Lecture notes: how single residues shape a minibinder's fit to a PTS EIIA domain

The target is a PTS EIIA type-1 domain-containing protein from Enterococcus; the sequence shown may be one domain of it.

Target sequence: MGIFDKLFGKKPEIHAESVSAINLAENQVAAVVTGEAVELKTVKDPVFSSEMMGKGVGIIPQADQVYAPVSGTLTVAYPTGHAYGIQADSGMELLIHIGVDTVNLEGKHFTTNKKQGDKIQAGELLGTFDRQAISKAGYDTTVMLIVTNTDQYQDVKPTHLGQVNSKEVVLEVTK

Starting binder, a 74-residue minibinder: DEEEELVKEFLKRNRNNPRLNRFFAKELGYEEVYDEVDFPEKEDDSLKINAYLEFEELKLKLKKLRKEEEKKRQ

The predicted pose of the binder on its target:
């Protein structure tokens, strides 16, 4: 245990058990992080702002914890901890991407104990990231939450923009 | 060149979504390489997340190759 760990108290990083699950309708998606929800088109990453990966929402984070937006299975848990792919029990396919170009950090400032194939419940902790360190390294910290199979739905849209708390409904799909 | 071949192989592995692949090729600066790859007549979007992950890894790999090339010129 390092000096800095003692100065800030002992906190389990990712090996703690999951937080309690939340109840979502099958067409609902919860915010993965507390922060400011913004239109995806405003995000400074053309892959996401073009909606070529699907419709969704950006969240400018105000916290360092990332939570499962739906119940399902992790189809991707990037070893770096900056991105997660989820197959929801409802059939939605979701991508969570933390920050812009943060693959270049090669896992620095991210922590996760999740692995591909893990079953997850909505509201379960997926990982953490250090917003201040990421921003200080020169990266936009905006979190993207994308329904990658958007074409299977009539509509995918945020329920609201502005301030959201993690685990609140932030997106709805319309069949 | 080495970058072009990496992009071509990426596009071939992910050829089941031509529109996404054209977009990725453009973002990598290699849109013209897209025209060299045969794509199926039907699109299949079921592997978008995997294609995106490979695209990210390719971006990082190209960045590292460019840094190595700059070191050789110095």
């Amino acid at each position: 245990m390092g000096i800095f760990d003692k100065l800030f108290g002992k906190k389990p990083e990712i090996h703690a058990e999951s937080v309690s699950a939340i109840n979502l309708a099958e067409n609902q998606v919860a915010a993965v992080v507390t922060g400011e929800a913004v239109e995806l088109k405003t995000v400074k990453d053309p892959v996401f702002s073009s909606e070529m990966m699907g419709k969704g929402v950006g969240i400018i984070p105000q916290a360092d914890q990332v939570y499962a937006p739906v119940s399902g299975t992790l189809t991707v848990a990037y070893p770096t901890g900056h991105a997660y792919g989820i197959q929801a029990d409802s059939g939605m396919e979701l991508l969570i991407h933390i920050g812009v170009d943060t693959v270049n950090l090669e896992g620095k400032h991210f922590t996760t104990n999740k692995k591909q194939g893990d079953k997850i419940q909505a509201g379960e902790l997926l990982g953490t990231f250090d917003r201040q360190a990421i921003s200080k390294a020169g990266y936009d910290t905006t979190v993207m939450l994308i329904v990658t199979n958007t074409d299977q739905y009539q509509d995918v849209k945020p329920t609201h923009l502005g301030q959201v708390n993690s685990k609140e409904v932030v997106l709805e799909v319309t069949k | 060149d080495e970058e072009e071949e990496l992009v071509k192989e990426f596009l071939k592995r992910n050829r089941n979504n031509p529109r996404l692949n054209r977009f990725f090729a453009k973002e990598l600066g290699y849109e013209e390489v897209y025209d060299e790859v045969d794509f199926p007549e039907k699109e299949d979007d079921s592997l978008k997340i995997n294609a995106y992950l490979e695209f990210e890894e390719l971006k990082l790999k190209l960045k590292k190759l460019r840094k190595e090339e700059e070191k050789k010129r110095q």

Structures and outcomes alike were computed, not measured: the effect of each sequence change was inferred from how a structure prediction model rated the interface.

1. When F55S/E56S/L60F was applied to the starting design, the first parent, predicted contact with the target weakened. All three residues sat on the binder's helix 4. F55 had packed on the target's V47, and S55 held no steady contact. E56 had hydrogen-bonded to the target's H82 and H97, while S56 only grazed V103. F60 still packed on E106 and added N104. A likely reason is that serine was too short to replace the glutamate between two histidines, though the three mutations were not separated. The starting design stayed the parent.

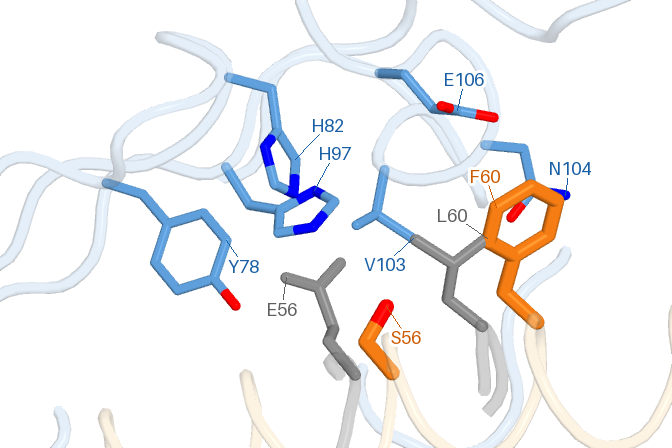
Close-up of E56S and L60F, with the old side chains in gray, the new ones in orange, and target residues Y78, H82, H97, V103, N104 and E106 in blue. These views use one predicted model apiece and draw its polar contacts as dashes; the text goes by what most predictions agree on, which may be fewer bonds.

2. The L20F/D45E/Y52I variant probably bound the target much worse than the parent. On helix 2, F20 kept L20's packing on the target's M52 and M53. At the start of helix 4, the binder's D45 had sat near the target's D151, an unfavorable pairing of like charges, and E45 made no steady contact. Y52 had packed on V47, F48, M53, L95 and H97 and hydrogen-bonded to H97; I52 kept only F48, M53 and L95. Isoleucine has no polar group to replace the lost hydrogen bond, which may have contributed. The starting design remained the parent.

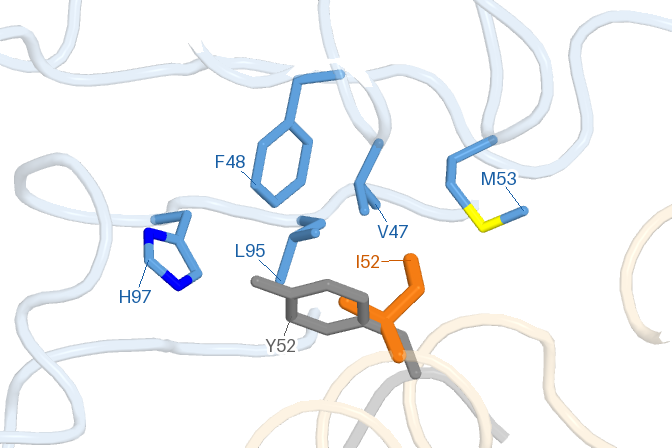
Close-up of Y52I with target residues V47, F48, M53, L95 and H97.

3. Should the binder have carried L20K/I49V/K63F, its affinity for the target was predicted to fall. K20 packed on M52 but no longer on M53. In helix 4, I49 had packed on the target's G85, L95 and T148, and the smaller V49 reached only T148. F63 packed on N104, which K63 had merely brushed. The binder's K48 also lost its hydrogen bond to the backbone of M52. Valine's smaller size plausibly left the I49 site less well filled, but the shares of the three mutations are unknown. The parent did not change.

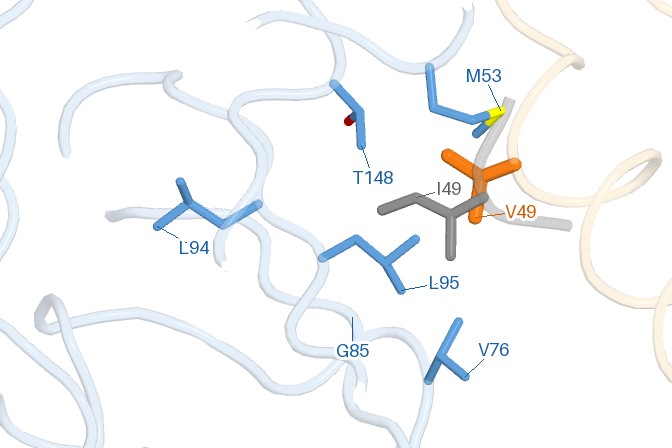
Close-up of I49V with target residues M53, V76, G85, L94, L95 and T148.

4. Bearing the F55Y/E56D/L60R substitutions, the binder was predicted to bind the target with about the same strength as the parent. Y55 packed on V47 just as F55 had. D56 kept the hydrogen bonds to H82 and H97 and the packing on V103, giving up only the packing on H82. R60 replaced L60's packing on E106 with a salt bridge to it, and also packed on V103 and N104. The likely lesson is that aspartate, still acidic, could do most of glutamate's work beside the histidines. A tie did not displace the starting design.

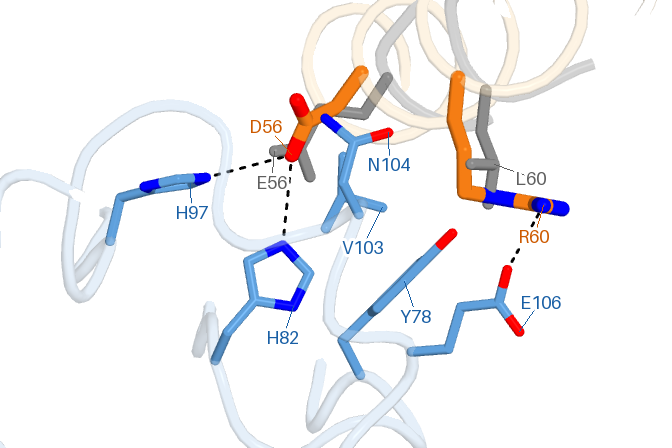
Close-up of E56D and L60R with target residues Y78, H82, H97, V103, N104 and E106.

5. What was modeled in this case was F23V/E27R/K59Q, and it appeared to leave binding to the target about as it was. On helix 2, F23 had packed on the target's P46, V47, S50 and M52; V23 kept V47 and M52. E27 had packed on P46, whereas R27 packed on V47 and formed salt bridges with the target's D45 and D101. On helix 4, K59 had its own salt bridge with D101, and Q59 held a hydrogen bond there instead. The new charge pairs may have offset the smaller side chain at 23. The starting design was kept again.

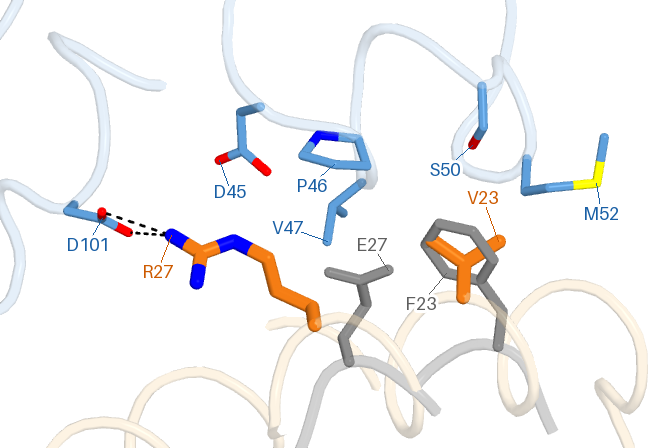
Close-up of F23V and E27R with target residues D45, P46, V47, S50, M52 and D101.

6. When Y52R/F55Y/E56D was introduced into the parent, predicted binding to the target improved. R52 gave up Y52's contacts with V47 and H97, including the hydrogen bond to H97, but kept F48, M53 and L95 and formed a salt bridge with the target's D45. Y55 and D56 behaved as they had in paragraph 4, where they came with L60R and gave no gain. That comparison points toward Y52R, whose positive charge suited the target's aspartate, without proving it. All three mutations were carried forward, and this variant became the parent.

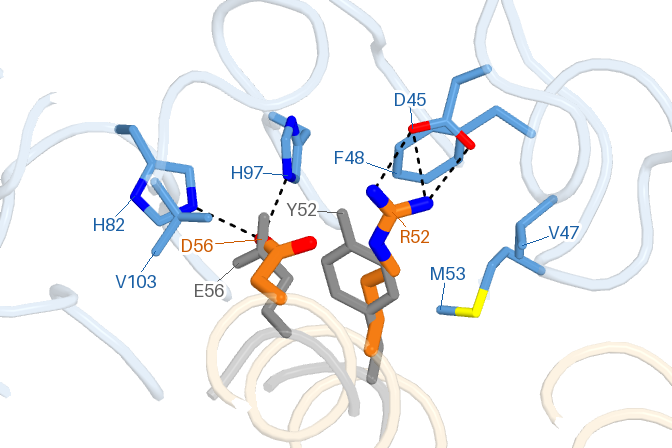
Close-up of Y52R and E56D with target residues D45, V47, F48, M53, H82, H97 and V103.

7. When F24G/R52Y/E57N was applied to the new parent, predicted contact with the target weakened greatly. G24, on helix 2, lost F24's packing on V47. Y52, the starting residue, regained V47 and H97 but lost the salt bridge with the target's D45. E57 had packed on and hydrogen-bonded to the target's Y78, and N57 only skimmed it. F23 and E27 also lost contacts with S50 and P46. Glycine tends to loosen helices, which may have disturbed helix 2, but no single mutation can be blamed. The parent from paragraph 6 stood.

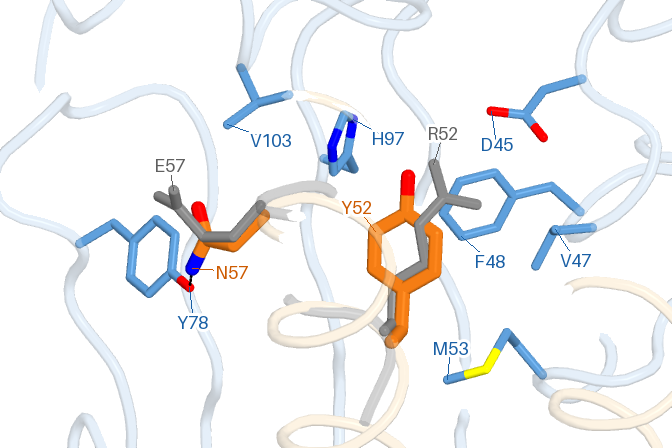
Close-up of R52Y and E57N with target residues D45, V47, F48, M53, Y78, H97 and V103.

8. The F23H/D56M/K59Y variant probably bound the target much worse. In the parent, F23 packed on P46, V47, S50 and M52, D56 hydrogen-bonded to H82 and H97, and K59 formed a salt bridge with the target's D101. The prediction did not settle on a reliable placement for the variant, so its new contacts cannot be read. One plausible factor is that Y59 carried no positive charge to pair with D101. The parent was unchanged.

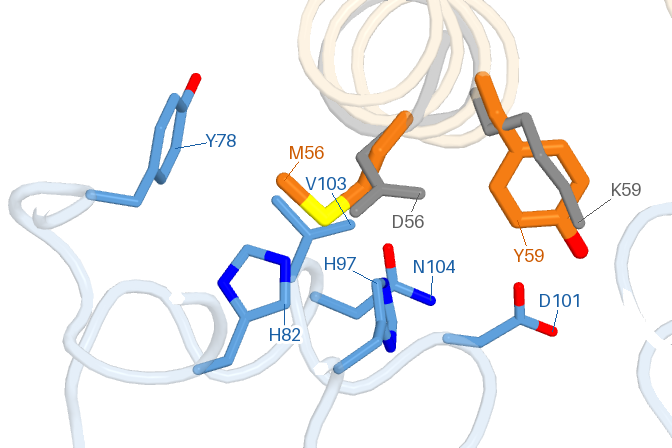
Close-up of D56M and K59Y, the variant laid onto the earlier design's pose, with target residues Y78, H82, H97, D101, V103 and N104.

9. Should the binder have carried F24Y/I49L/L53V, its affinity for the target was predicted to fall sharply. Y24 still packed on V47, L49 still packed on G85, L95 and T148, and V53 still packed on V76 and Y78, as L53 had. V53's backbone even hydrogen-bonded to Y78, and K48 gained a hydrogen bond to the backbone of T148. The listed contacts therefore do not explain the large loss. The same parent went forward.

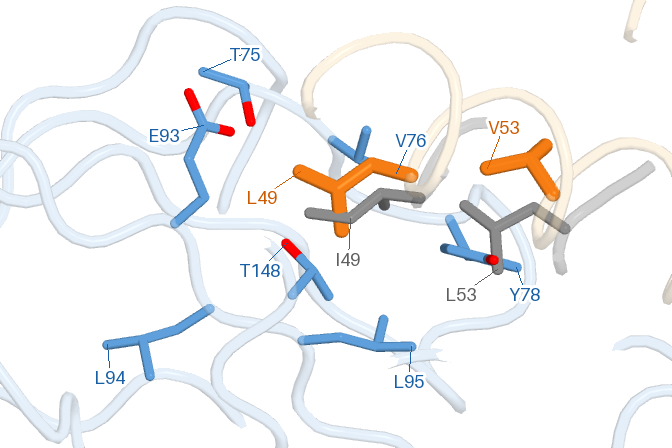
Close-up of I49L and L53V with target residues T75, V76, Y78, E93, L94, L95 and T148.

10. Bearing the F23L/K48D/L60I substitutions, the binder was predicted to bind the target much less strongly. L23 kept V47 and M52 but lost P46 and S50, the same trade V23 had made without a net loss in paragraph 5. K48 had packed on M53 and hydrogen-bonded to the backbone of M52, and D48 barely reached M53 and T148. I60 kept V103 and E106 but not N104. Aspartate is much shorter than lysine and oppositely charged, so K48D is a reasonable suspect, though not an isolated one. The parent held.

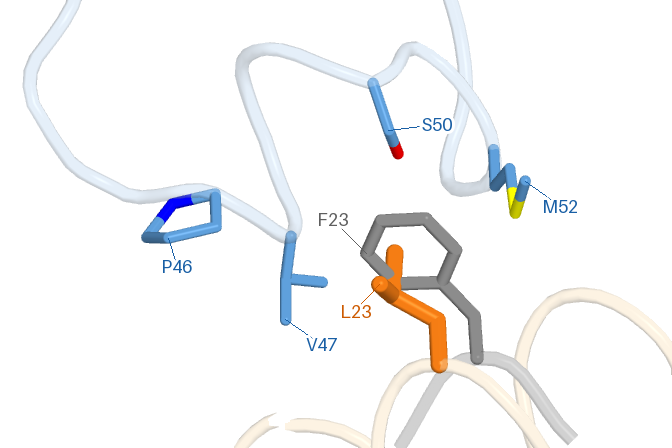
Close-up of F23L with target residues P46, V47, S50 and M52.

11. What was modeled in this case was D45S/I49L/D56F, and it appeared to impair binding to the target. S45 removed the like charge near D151, hydrogen-bonded to the target's E93 and packed on T148 and N149. L49 shifted its packing to V76, Y78, A83, Y84 and L95. F56 packed on D101, V103 and N104 but lost D56's hydrogen bonds to H82 and H97. Phenylalanine cannot replace those bonds, a likely cost that the other gains did not cover. The variant was set aside.

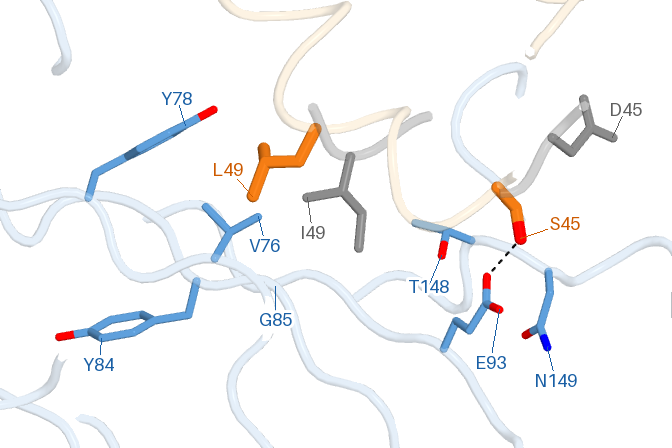
Close-up of I49L and D45S with target residues V76, Y78, Y84, G85, E93, T148 and N149.

12. When F24Y/E27D/K63Y was introduced into the parent, predicted binding to the target declined. Y24 kept the packing on V47. D27 only brushed P46 and V47, where E27 had packed on P46. Y63 packed on N104, which K63 had lightly touched along with Y139. Elsewhere, Y55 lost its packing on V47. Aspartate's shorter side chain probably explains the thinner contact at 27, but not necessarily the whole decline. The parent was still the one from paragraph 6.

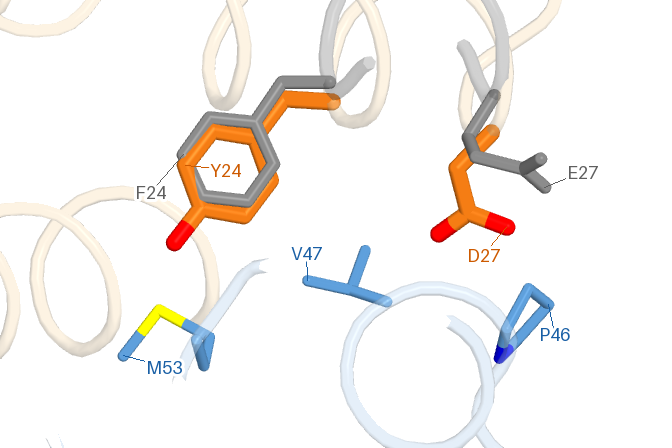
Close-up of F24Y and E27D with target residues P46, V47 and M53.

13. When K48A/D56N/L60F was applied, predicted contact with the target weakened greatly. The parent's K48 reached the backbone of M52 and packed on M53, D56 hydrogen-bonded to H82 and H97, and L60 packed on V103, N104 and E106. No trustworthy placement emerged for the variant, so nothing can be said of its new contacts. Asparagine is polar but uncharged, and losing the negative charge beside two histidines may have mattered. The parent was retained.

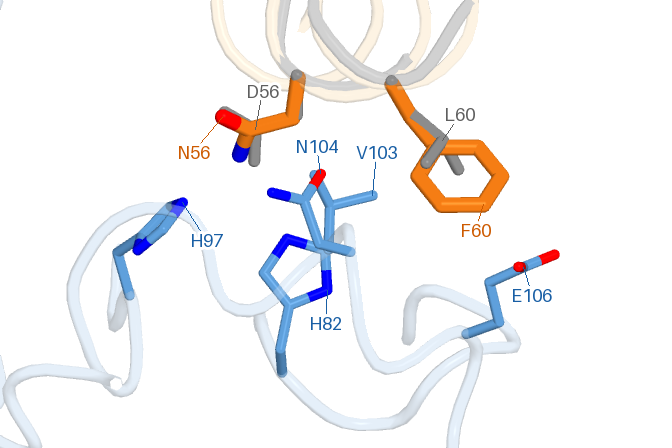
Close-up of D56N and L60F, the variant laid onto the earlier design's pose, with target residues H82, H97, V103, N104 and E106.

14. The R19K/P40D/D45S variant probably bound the target better than the parent. K19, on helix 2, touched M52 only lightly, much as R19 had, and position 40, in a loop, had no steady contact before or after. S45 replaced an aspartate close to the target's D151, hydrogen-bonded to E93 and packed on N149. Relief of the like-charge pairing is a plausible reason, though the mutations came together. K48 lost its hydrogen bond to M52's backbone, and R52 its packing on L95. All three mutations were carried forward in a new parent.

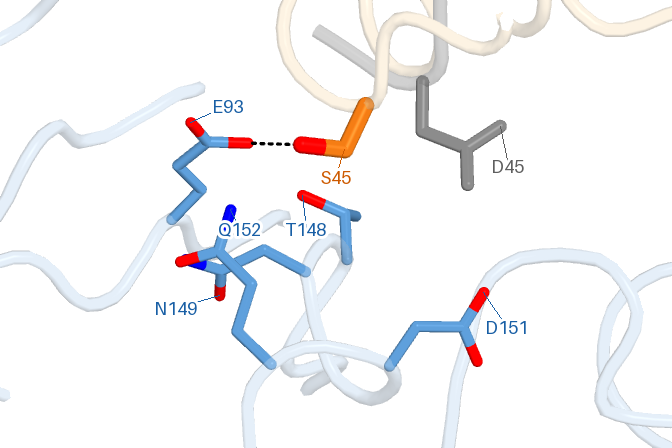
Close-up of D45S with target residues E93, T148, N149, D151 and Q152.

15. Should the binder have carried N21S/R22K/F24I, its affinity for the target was predicted to rise. All three positions lay on helix 2. Residues 21 and 22 made no steady contact before or after, and I24 touched V47 more lightly than F24 had. Elsewhere, K48 regained its hydrogen bond to M52's backbone and K59 added a salt bridge with the target's D45, while S45 lost its hydrogen bond to E93. The extra charge pair may have helped, but the contacts at the mutated sites do not explain the gain. This variant became the parent.

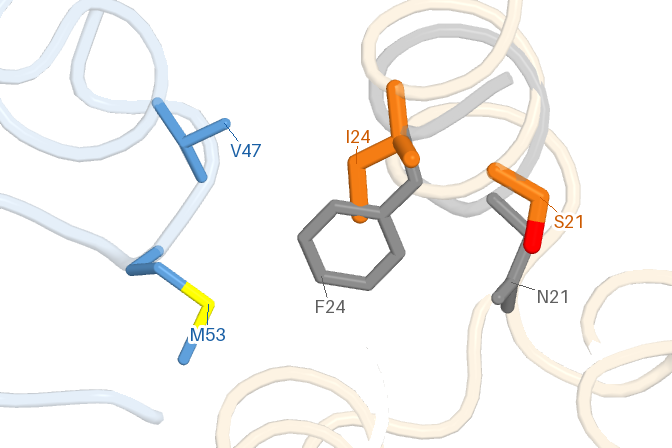
Close-up of F24I and N21S with target residues V47 and M53.

16. Bearing the L53S/Y55H/K59E substitutions, the binder was predicted to bind the target much less strongly. In the parent, L53 packed on V76 and Y78, Y55 packed on V47, and K59 formed salt bridges with the target's D45 and D101. The variant's placement was too uncertain to read contacts from. Glutamate at 59 would put a negative charge where two aspartates had been paired with a positive one, a likely source of repulsion. The parent from paragraph 15 was kept.

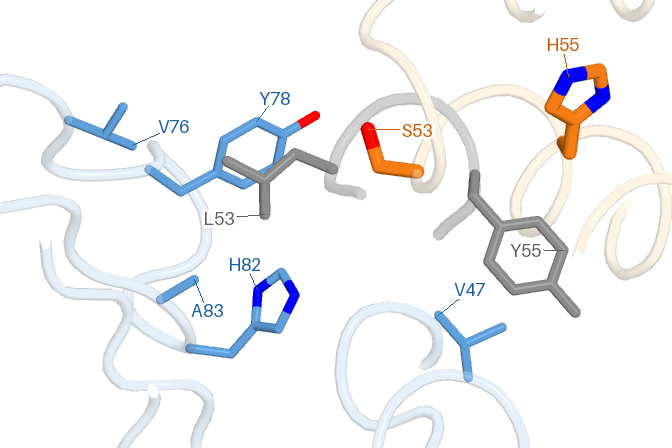
Close-up of L53S and Y55H, the variant laid onto the earlier design's pose, with target residues V47, V76, Y78, H82 and A83.

17. What was modeled in this case was L20V/L53V/K63Y, and it appeared to impair binding to the target. V20 packed on M52 rather than M53, V53 kept V76 and Y78, and Y63 packed on N104. L60 gained packing on V103 and E106, but S45 lost N149, D56 lost its packing on H97, and E57 lost its hydrogen bond to Y78. That last loss may have contributed, since it removed a polar tie, but the mutated sites themselves show no clear fault. The parent was not replaced.

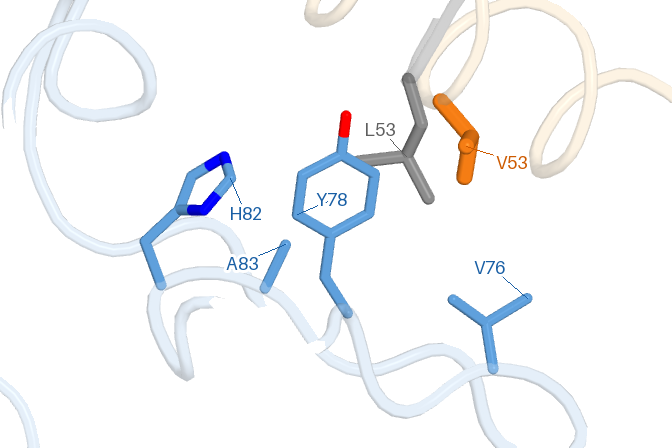
Close-up of L53V with target residues V76, Y78, H82 and A83.

The best design overall was therefore the variant from paragraph 15. It differed from the start by R19K, N21S, R22K, F24I, P40D, D45S, Y52R, F55Y and E56D, and was predicted to bind far better than the start.

Final binder: DEEEELVKEFLKRNRNNPKLSKFIAKELGYEEVYDEVDFDEKEDSSLKINARLEYDELKLKLKKLRKEEEKKRQ

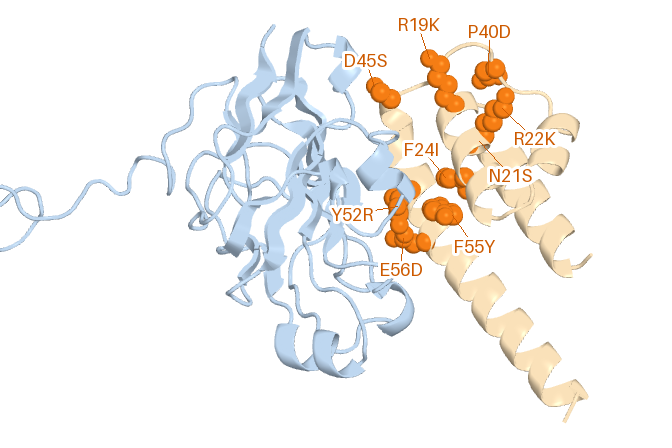
The whole final complex, with the target in pale blue, the binder in pale orange, and the side chains that differ from the start as orange spheres.

What this target wants from a binder, as far as the predictions go, is a helix 4 that mixes charge with greasy packing, supported by helix 2. Position 56 favored an acid beside H82 and H97: glutamate and aspartate both served, while every variant with serine, methionine, phenylalanine or asparagine there lost ground. Position 52 favored arginine, which paired with the target's D45 and still packed on F48 and M53. Position 59 favored a positive charge facing D45 and D101; glutamine was tolerated in one combination, but tyrosine and glutamate appeared in large losses. Lysine at 48 and glutamate at 57 also looked worth keeping.

For packing, the predictions favored leucine at 53 against V76 and Y78, isoleucine at 49 against G85, L95 and T148, and leucine at 20 against M53. Phenylalanine at 23 covered P46, V47, S50 and M52, though valine was tolerated alongside E27R. Position 24 needed little contact, since isoleucine was carried forward there, but glycine is best avoided. Leucine at 60 was kept, and arginine was tolerated. At 45, small, uncharged serine looked preferable to an acid near the target's D151, although it also appeared in one losing combination. Aromatic residues at 63 appeared only in losing variants. Because the mutations always came in threes, these are leanings about single positions, not isolated effects.